Edit by edit: a nanobody meets a YbaB/EbfC family protein from Bacillus

The target is a YbaB/EbfC family nucleoid-associated protein from Bacillus, and the chain used here may be just one domain of it. Proteins of this family bind DNA and are associated with the bacterial nucleoid.

Target sequence: MNESRFEKLRSDVFSYFNNEEFEPIEVTEKELVTLTIDENFQVKNLSIQANTNSFDIYQLEKGLIVAFNKAVQKVADLHGKRLSETILKNRSN

The binder is a nanobody, a single antibody domain that usually grips its target with three loops, CDR1, CDR2 and CDR3. Residues are numbered sequentially along each chain as shown, not by an antibody scheme.

Starting nanobody: QVQLVESGGGLVQAGGSLRLSCAASGRTFRILLMGWFRQAPGKERESVAAIEMYEGITHYADSVKGRFTISRDNSKNTVYLQMNSLKPEDTAVYYCAAIFFGGPGGGGAQEYWGQGTQVTVSS

In silico complex, binder last:
């Protein structure tokens, strides 16, 4: 009987979040904004590489929005991919 | 903040088919897993089928392999359980469960359960 199948999958998910080693993800938008984001969707570092003599706040605001949205999507995709790989690995064992 | 609503249960004769649905609503960021459990009177709750929502990887209890199929529609945050060749032994309350990534400031996965839907298979 495989009555604990979902419980095994549930355990894999919680173990994944507790035991996986995550490196920060770095996103750079148009050589203007670089940010790093962790596995919990927390921004860890933000660096602005705008020209100090000429600064377009509108372009910076746009760049920040794009960079943050890209970073969030990359973290989400990482979790989906790695969780699927974990499930597949445990299925073959 | 997340609600799971099962539907599609009912009474069916042995050999018949039913299709269960489970829709997730409320504030969700990403559902990681959804699955079906069942509990017959006097018996322990058992897992039936599960699907990983990102890649669509499926798992089934041995007792239902070849007869039940789990599928997903990510655009509706919904999973389905197609139950064919039903037997009286399949009679149970069927529960949907989901694991999703926590909300803003959330620390990892959170688990939610539906209220259940009755499936009765008459001989």
């Amino acid at each position: 009987m495989n009555e604990s199948r979902f419980e095994k999958l549930r355990s894999d998910v919680f173990s994944y979040f507790n035991n996986e080693e995550f490196e920060p993800i770095e996103v750079t938008e148009k050589e203007l904004v670089t940010l790093t984001i962790d596995e919990n969707f927390q921004v860890k570092n933000l660096s602005i590489q705008a020209n100090t003599n000429s600064f377009d706040i509108y372009q910076l605001e746009k760049g920040l929005i794009v960079a943050f949205n890209k970073a969030v999507q990359k973290v989400a995709d990482l979790h989906g991919k790695r969780l699927s790989e974990t499930i597949l690995k445990n299925r073959s064992n | 903040q997340v609600q799971l609503v099962e539907s599609g249960g009912g009474l069916v004769q042995a050999g018949g088919s039913l299709r269960l649905s489970c829709a997730a609503s409320g504030r969700t960021f990403r559902i990681l897993l959804m699955g079906w459990f069942r509990q017959a009177p006097g018996k322990e709750r058992e897992s039936v089928a599960a699907i990983e929502m990102y890649e669509g990887i499926t798992h089934y209890a041995d007792s239902v392999k070849g007869r039940f199929t789990i599928s997903r529609d990510n655009s509706k945050n919904t999973v389905y359980l197609q139950m064919n060749s039903l037997k009286p032994e399949d009679t149970a309350v069927y529960y949907c469960a989901a694991i999703f990534f926590g909300g803003p400031g959330g620390g990892g996965a959170q688990e939610y359960w539906g209220q259940g839907t009755q499936v009765t298979v008459s001989s």

All structures and binding effects described here are computed predictions; none has been measured.

How does the starting design sit on the target? The modelling gives no placement that can be trusted, so it is unclear which of its residues touch what. It serves as the first reference. Each candidate below carries one or two edits to the current reference, and replaces it only if its predicted binding is better.

Q: Does predicted binding rise after Phe100→Ala and Phe101→Met, both in CDR3?

A: No, it stays about flat, and the reference is unchanged. The edits trade two large aromatic side chains for a very small one and a flexible, greasy one. Neither version has a reliable placement, so no contact can explain the result, and opposing effects from the two edits could be hidden in it.

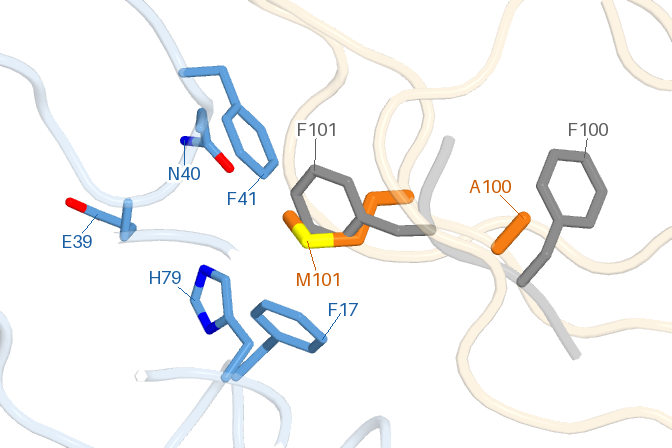
Close-up of the binder edits Phe100→Ala and Phe101→Met, old side chains in gray and new ones in orange, with the target's Phe17, Glu39, Asn40, Phe41 and His79 in blue. Here and below, any dashes link polar atoms that lie close in one sampled model; the text follows the consensus of the predictions, so the two can differ.

Q: Does the Ala97→Pro variant, edited at the start of CDR3, outperform the reference at predicted binding?

A: No, the two are predicted to perform about alike, so the reference stays. Proline is more rigid than alanine and can restrict how a loop folds, but any such effect makes no clear difference here. With no dependable placement before or after, the contacts of residue 97 remain unknown.

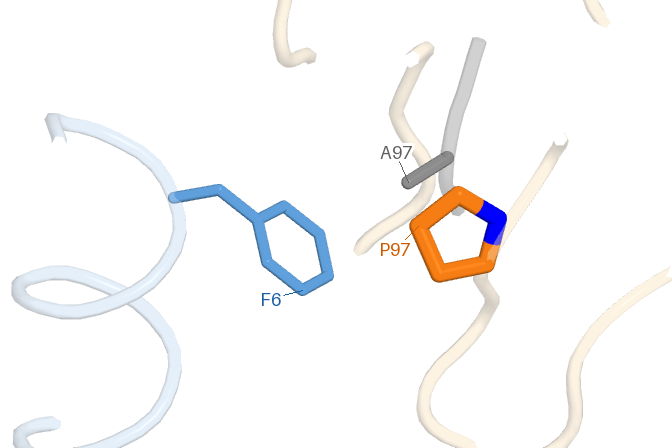
Close-up of the binder edit Ala97→Pro, with the target's Phe6 drawn.

Q: How is predicted binding affected by Ile99→Leu and Ala109→Val, at either end of CDR3?

A: It isn't, really; the candidate ranks about level and the reference is kept. Both edits are conservative: isoleucine and leucine are similar in size and greasiness, and valine is only a little bulkier than alanine. That mildness may be why little changes, though the uncertain placement leaves no contacts to check.

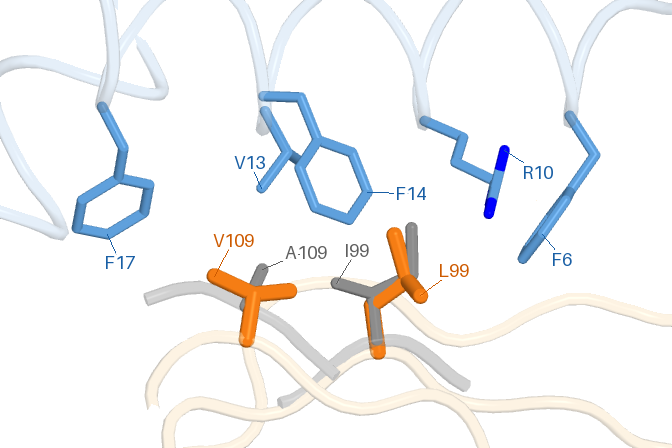
Close-up of the binder edits Ile99→Leu and Ala109→Val, with the target's Phe6, Arg10, Val13, Phe14 and Phe17 drawn.

Q: Give me a call on Arg30→His in CDR1 with Glu111→Leu in CDR3: keep, cut, or indifferent?

A: Cut; predicted binding worsens, and the reference stands. The first edit weakens a positive charge, and the second replaces a negative charge with a greasy side chain. Losing charge may be what hurts, but the model does not place either residue reliably, and the pair cannot be separated.

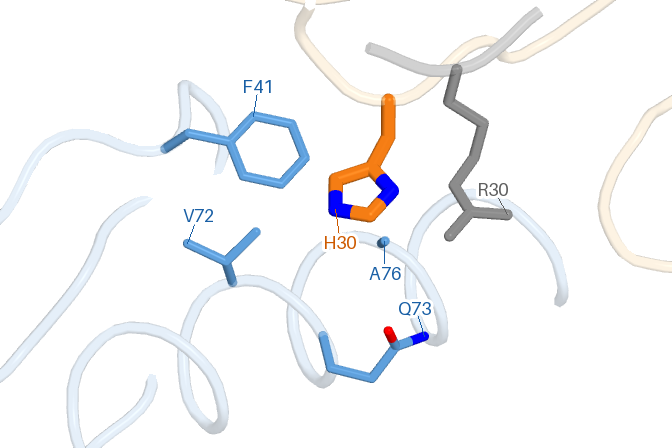
Close-up of the binder edit Arg30→His, with the target's Phe41, Val72, Gln73 and Ala76 drawn.

Q: Does predicted binding rise after Ala50→Pro and Glu52→Asn, both in CDR2?

A: No, it falls, and neither edit is carried forward. Proline stiffens the chain at position 50, while asparagine removes the negative charge at position 52. Either change could be responsible. There is still no trustworthy placement to show what these residues do against the target.

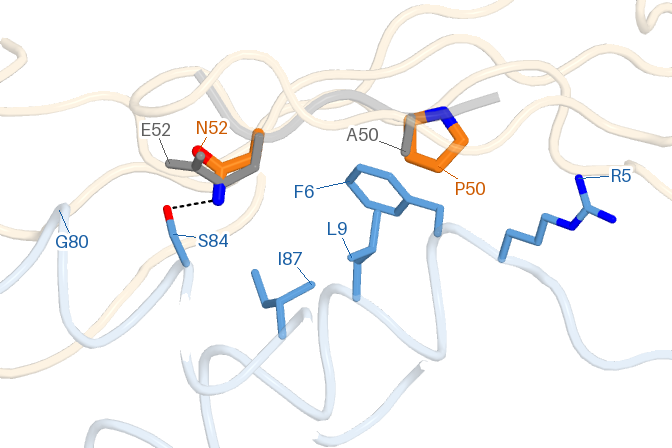
Close-up of the binder edits Ala50→Pro and Glu52→Asn, with the target's Arg5, Phe6, Leu9, Gly80, Ser84 and Ile87 drawn.

Q: Does the Thr58→Leu variant, edited in CDR2, outperform the reference at predicted binding?

A: No, they are predicted to perform about alike, and threonine stays. The edit swaps a small polar side chain for a larger greasy one. A flat result suggests that position 58 matters little, but without a settled placement its surroundings cannot be read.

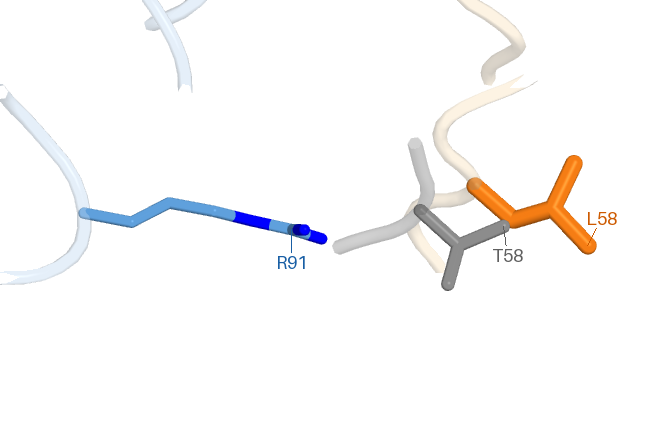
Close-up of the binder edit Thr58→Leu, with the target's Arg91 drawn.

Q: How is predicted binding affected by Gly35→Arg, at the end of CDR1?

A: Positively; the candidate ranks better and becomes the new reference. Glycine has no side chain to offer, whereas the binder's new Arg35 lies against the target's Arg10. The two positive charges are close, which should cost something, so the long side chain's packing probably outweighs the repulsion. The edit is made alone, so the predicted gain belongs to it.

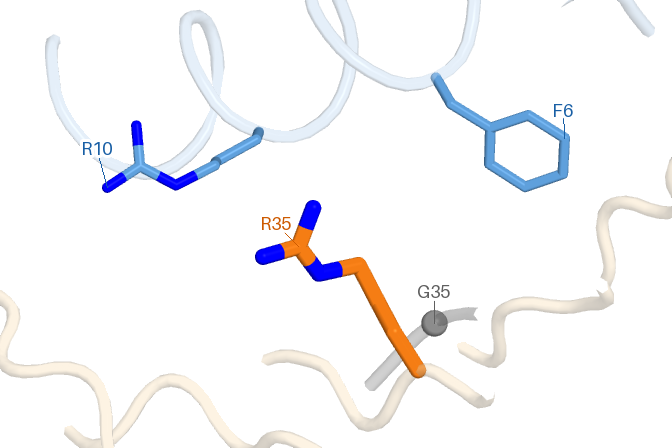
Close-up of the binder edit Gly35→Arg, with the target's Phe6 and Arg10 drawn.

Q: Give me a call on Phe29→Tyr in CDR1 with Glu111→Tyr in CDR3: keep, cut, or indifferent?

A: Cut; predicted binding worsens by a large margin, and the reference stays. In the reference, the binder's Phe29 rests on the target's Phe41 and Val72, while its Glu111 forms a salt bridge with Arg10 and touches Phe14. The candidate has no reliable placement. Tyrosine cannot replace glutamate's negative charge opposite Arg10, a likely part of the loss, though Phe29→Tyr may contribute too.

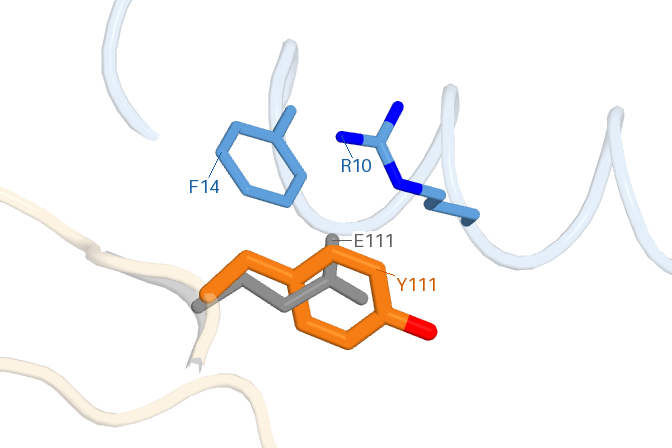
Close-up of the binder edit Glu111→Tyr, the variant laid onto the earlier design's pose, with the target's Arg10 and Phe14 drawn.

Q: Does predicted binding rise after Tyr54→Asp in CDR2 and Ile99→Arg in CDR3?

A: No, it falls sharply, and both original residues remain. In the reference, the binder's Tyr54 packs against the target's Gly80 and Lys81, and its Ile99 against Val13 and Phe14. The edits put a charge in place of each of these packing side chains, and the placement is no longer dependable. Charge suits a greasy patch like Val13 and Phe14 poorly, which may explain much of the drop, but the edits are not tested separately.

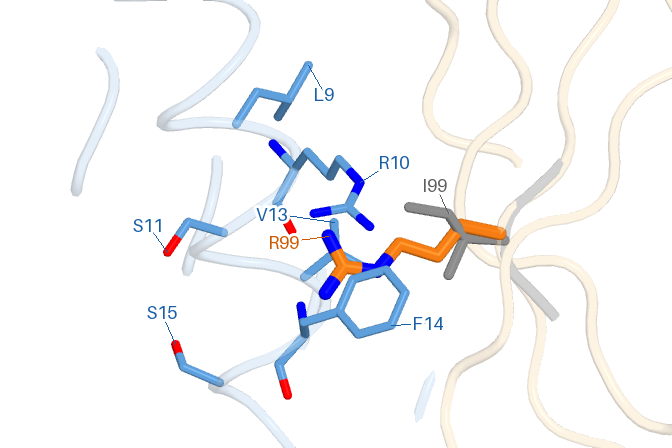
Close-up of the binder edit Ile99→Arg, the variant laid onto the earlier design's pose, with the target's Leu9, Arg10, Ser11, Val13, Phe14 and Ser15 drawn.

Q: Does the variant with Arg35→Tyr in CDR1 and Ala109→Gly in CDR3 outperform the reference at predicted binding?

A: No, they are predicted to perform about alike, so Arg35 and Ala109 stay. The binder's Tyr35 still packs on the target's Arg10 and adds a hydrogen bond to it, without the clash of like charges. Gly109, however, keeps only a slight touch on Phe14 and Phe17, where Ala109 packs. Elsewhere, the binder's Ile57 loses Ser84 and Ile87. These gains and losses may roughly cancel.

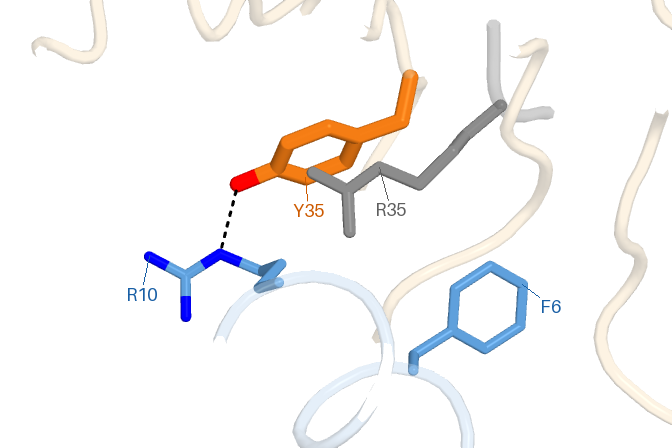
Close-up of the binder edit Arg35→Tyr, with the target's Phe6 and Arg10 drawn.

Q: How is predicted binding affected by His59→Trp in CDR2?

A: It isn't, really; the ranking is about level and histidine stays. The binder's His59 already packs on the target's Met1, Leu9 and Arg91. The larger Trp59 keeps these and reaches Phe6 and Ile87 as well, but the binder's Ile57 loses its contacts with Ser84 and Ile87. The wider aromatic contact may simply be offset by that loss.

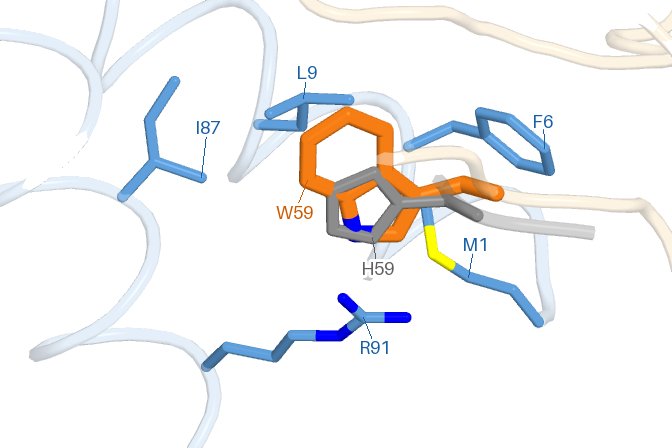
Close-up of the binder edit His59→Trp, with the target's Met1, Phe6, Leu9, Ile87 and Arg91 drawn.

Q: Give me a call on Phe29→Leu in CDR1 with Ala109→Pro in CDR3: keep, cut, or indifferent?

A: Keep; predicted binding improves, and this candidate becomes the reference. The contacts do not make the reason obvious. The binder's Leu29 loses the steady contact that Phe29 has with the target's Phe41 and Val72, while Pro109 packs on the same Phe14 and Phe17 as Ala109. The binder's Tyr54 also gains contact with Asp77. The credit stays with the pair.

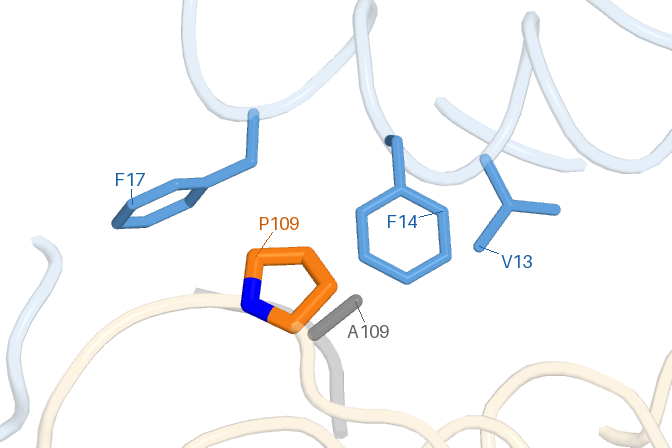
Close-up of the binder edit Ala109→Pro, with the target's Val13, Phe14 and Phe17 drawn.

Q: Does predicted binding rise after Ile57→Glu in CDR2 and Gly106→Leu in CDR3?

A: No, it falls, and the reference is unchanged. This is surprising on contacts alone: the binder's Glu57 keeps Ile57's packing on the target's Leu88 and adds a salt bridge with Arg91. Leu106, like Gly106, has no steady contact. The binder's Leu32 gains Phe17, while Tyr54 loses Asp77. Nothing here clearly accounts for the fall, but it shows that an added salt bridge does not guarantee a better prediction.

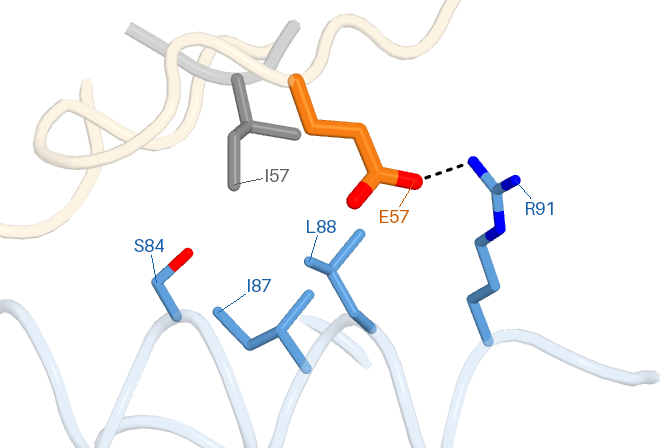
Close-up of the binder edit Ile57→Glu, with the target's Ser84, Ile87, Leu88 and Arg91 drawn.

Q: Does the variant with Ile57→Thr in CDR2 and Pro109→Met in CDR3 outperform the reference at predicted binding?

A: Yes, it is predicted to outperform by a large margin, and it takes over as the reference. The binder's Thr57 gives up Ile57's contact with the target's Leu88, while Met109 packs on Phe14 and Phe17 as Pro109 does. The binder's Tyr54 now reaches Phe41, Ala76 and His79, though it loses Asp77. Arg30 also loses Ala76, and Glu52 loses a hydrogen bond to Ser84. Tyr54's broader packing may drive the gain, but neither edit can claim it alone.

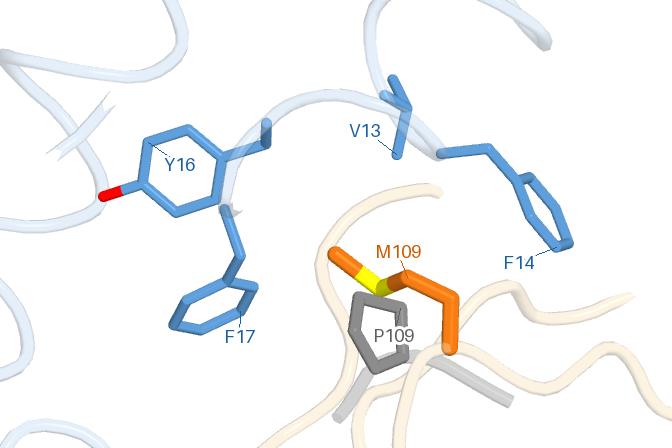
Close-up of the binder edit Pro109→Met, the old binder laid onto the new pose, with the target's Val13, Phe14, Tyr16 and Phe17 drawn.

Q: How is predicted binding affected by Leu32→Met and Arg35→Thr, both in CDR1?

A: Negatively, and strongly so; neither edit is kept. In the reference, the binder's Leu32 packs on the target's Val13 and Leu83, and its Arg35 on Arg10. The candidate has no placement to rely on. Threonine is probably too short to cover Arg10 as arginine does, but the part played by Leu32→Met is unknown.

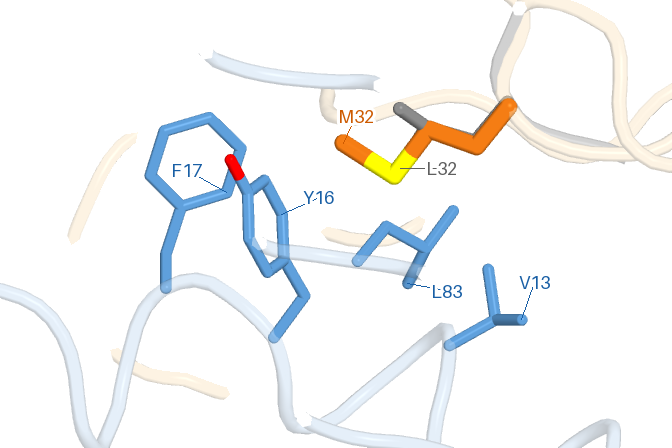
Close-up of the binder edit Leu32→Met, the variant laid onto the earlier design's pose, with the target's Val13, Tyr16, Phe17 and Leu83 drawn.

Q: Give me a call on Thr28→Ile in CDR1 with Glu52→Asp in CDR2: keep, cut, or indifferent?

A: Cut; predicted binding worsens by a large margin, and the reference stands. The binder's Asp52 gains a hydrogen bond and packing with the target's Ser84 but loses Glu52's contact with Ile87. Residue 28 has no steady contact either way. The whole binder shifts: Arg30 gains Ala76 and a salt bridge with Asp77, and Ala50 gains Phe6, while Leu32 and Leu33 lose Val13 and Tyr54 loses Phe41. The lost greasy packing probably outweighs the new polar contacts.

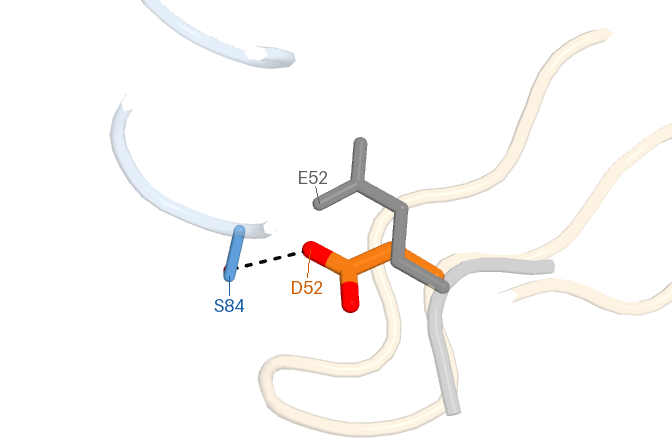
Close-up of the binder edit Glu52→Asp, the old binder laid onto the new pose, with the target's Ser84 drawn.

The best design overall is therefore the last reference, carrying Phe29→Leu, Gly35→Arg, Ile57→Thr and Ala109→Met relative to the start. It is predicted to bind far better than the starting design, and its modelled placement is confident.

Final nanobody: QVQLVESGGGLVQAGGSLRLSCAASGRTLRILLMRWFRQAPGKERESVAAIEMYEGTTHYADSVKGRFTISRDNSKNTVYLQMNSLKPEDTAVYYCAAIFFGGPGGGGMQEYWGQGTQVTVSS

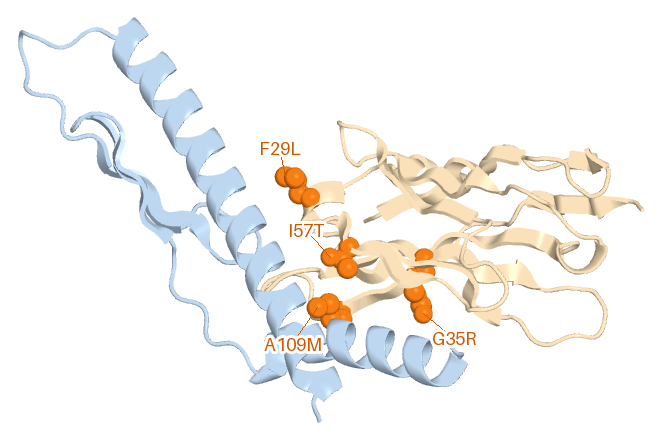
The whole final complex, with the target in pale blue, the binder in pale orange, and the side chains that differ from the start as orange spheres.

What does this target want from a binder? The predictions favor greasy side chains over the helical patch around the target's Leu9, Val13, Phe14 and Phe17. In the final design, the binder's Leu32, Leu33, Ile99, Phe101 and Met109 cover it. At 99, leucine looks tolerable and arginine risky, though both were tried with partners. At 109, methionine appears in the best pair, while glycine makes much weaker contact.

The target's Arg10 favors a negative charge and a long neighbor. The binder's Glu111 supplies the charge; leucine and tyrosine there both came with losses, each alongside another edit. Arg35 supplies the reach, and its benefit over glycine is the one gain isolated to a single edit. Tyrosine may also serve at 35, while threonine looks doubtful.

Around the target's Phe41, Ala76, His79 and Gly80, the predictions favor the broad aromatic Tyr54, with Leu29 nearby on Phe41 and Val72. Glu52 seems worth keeping, since asparagine and aspartate both appeared in losing pairs. At 57, threonine fared better than glutamate, again in pairs. At the target's start, hydrogen bonds from the binder's Ser47 to Glu3, and from Tyr60 and Asp62 to Met1, look worth preserving, though no edit tested them.

What to avoid, on these predictions, is charge in place of greasy or aromatic packing, loss of the acid facing Arg10, and trading contact with Val13 for new polar bonds elsewhere.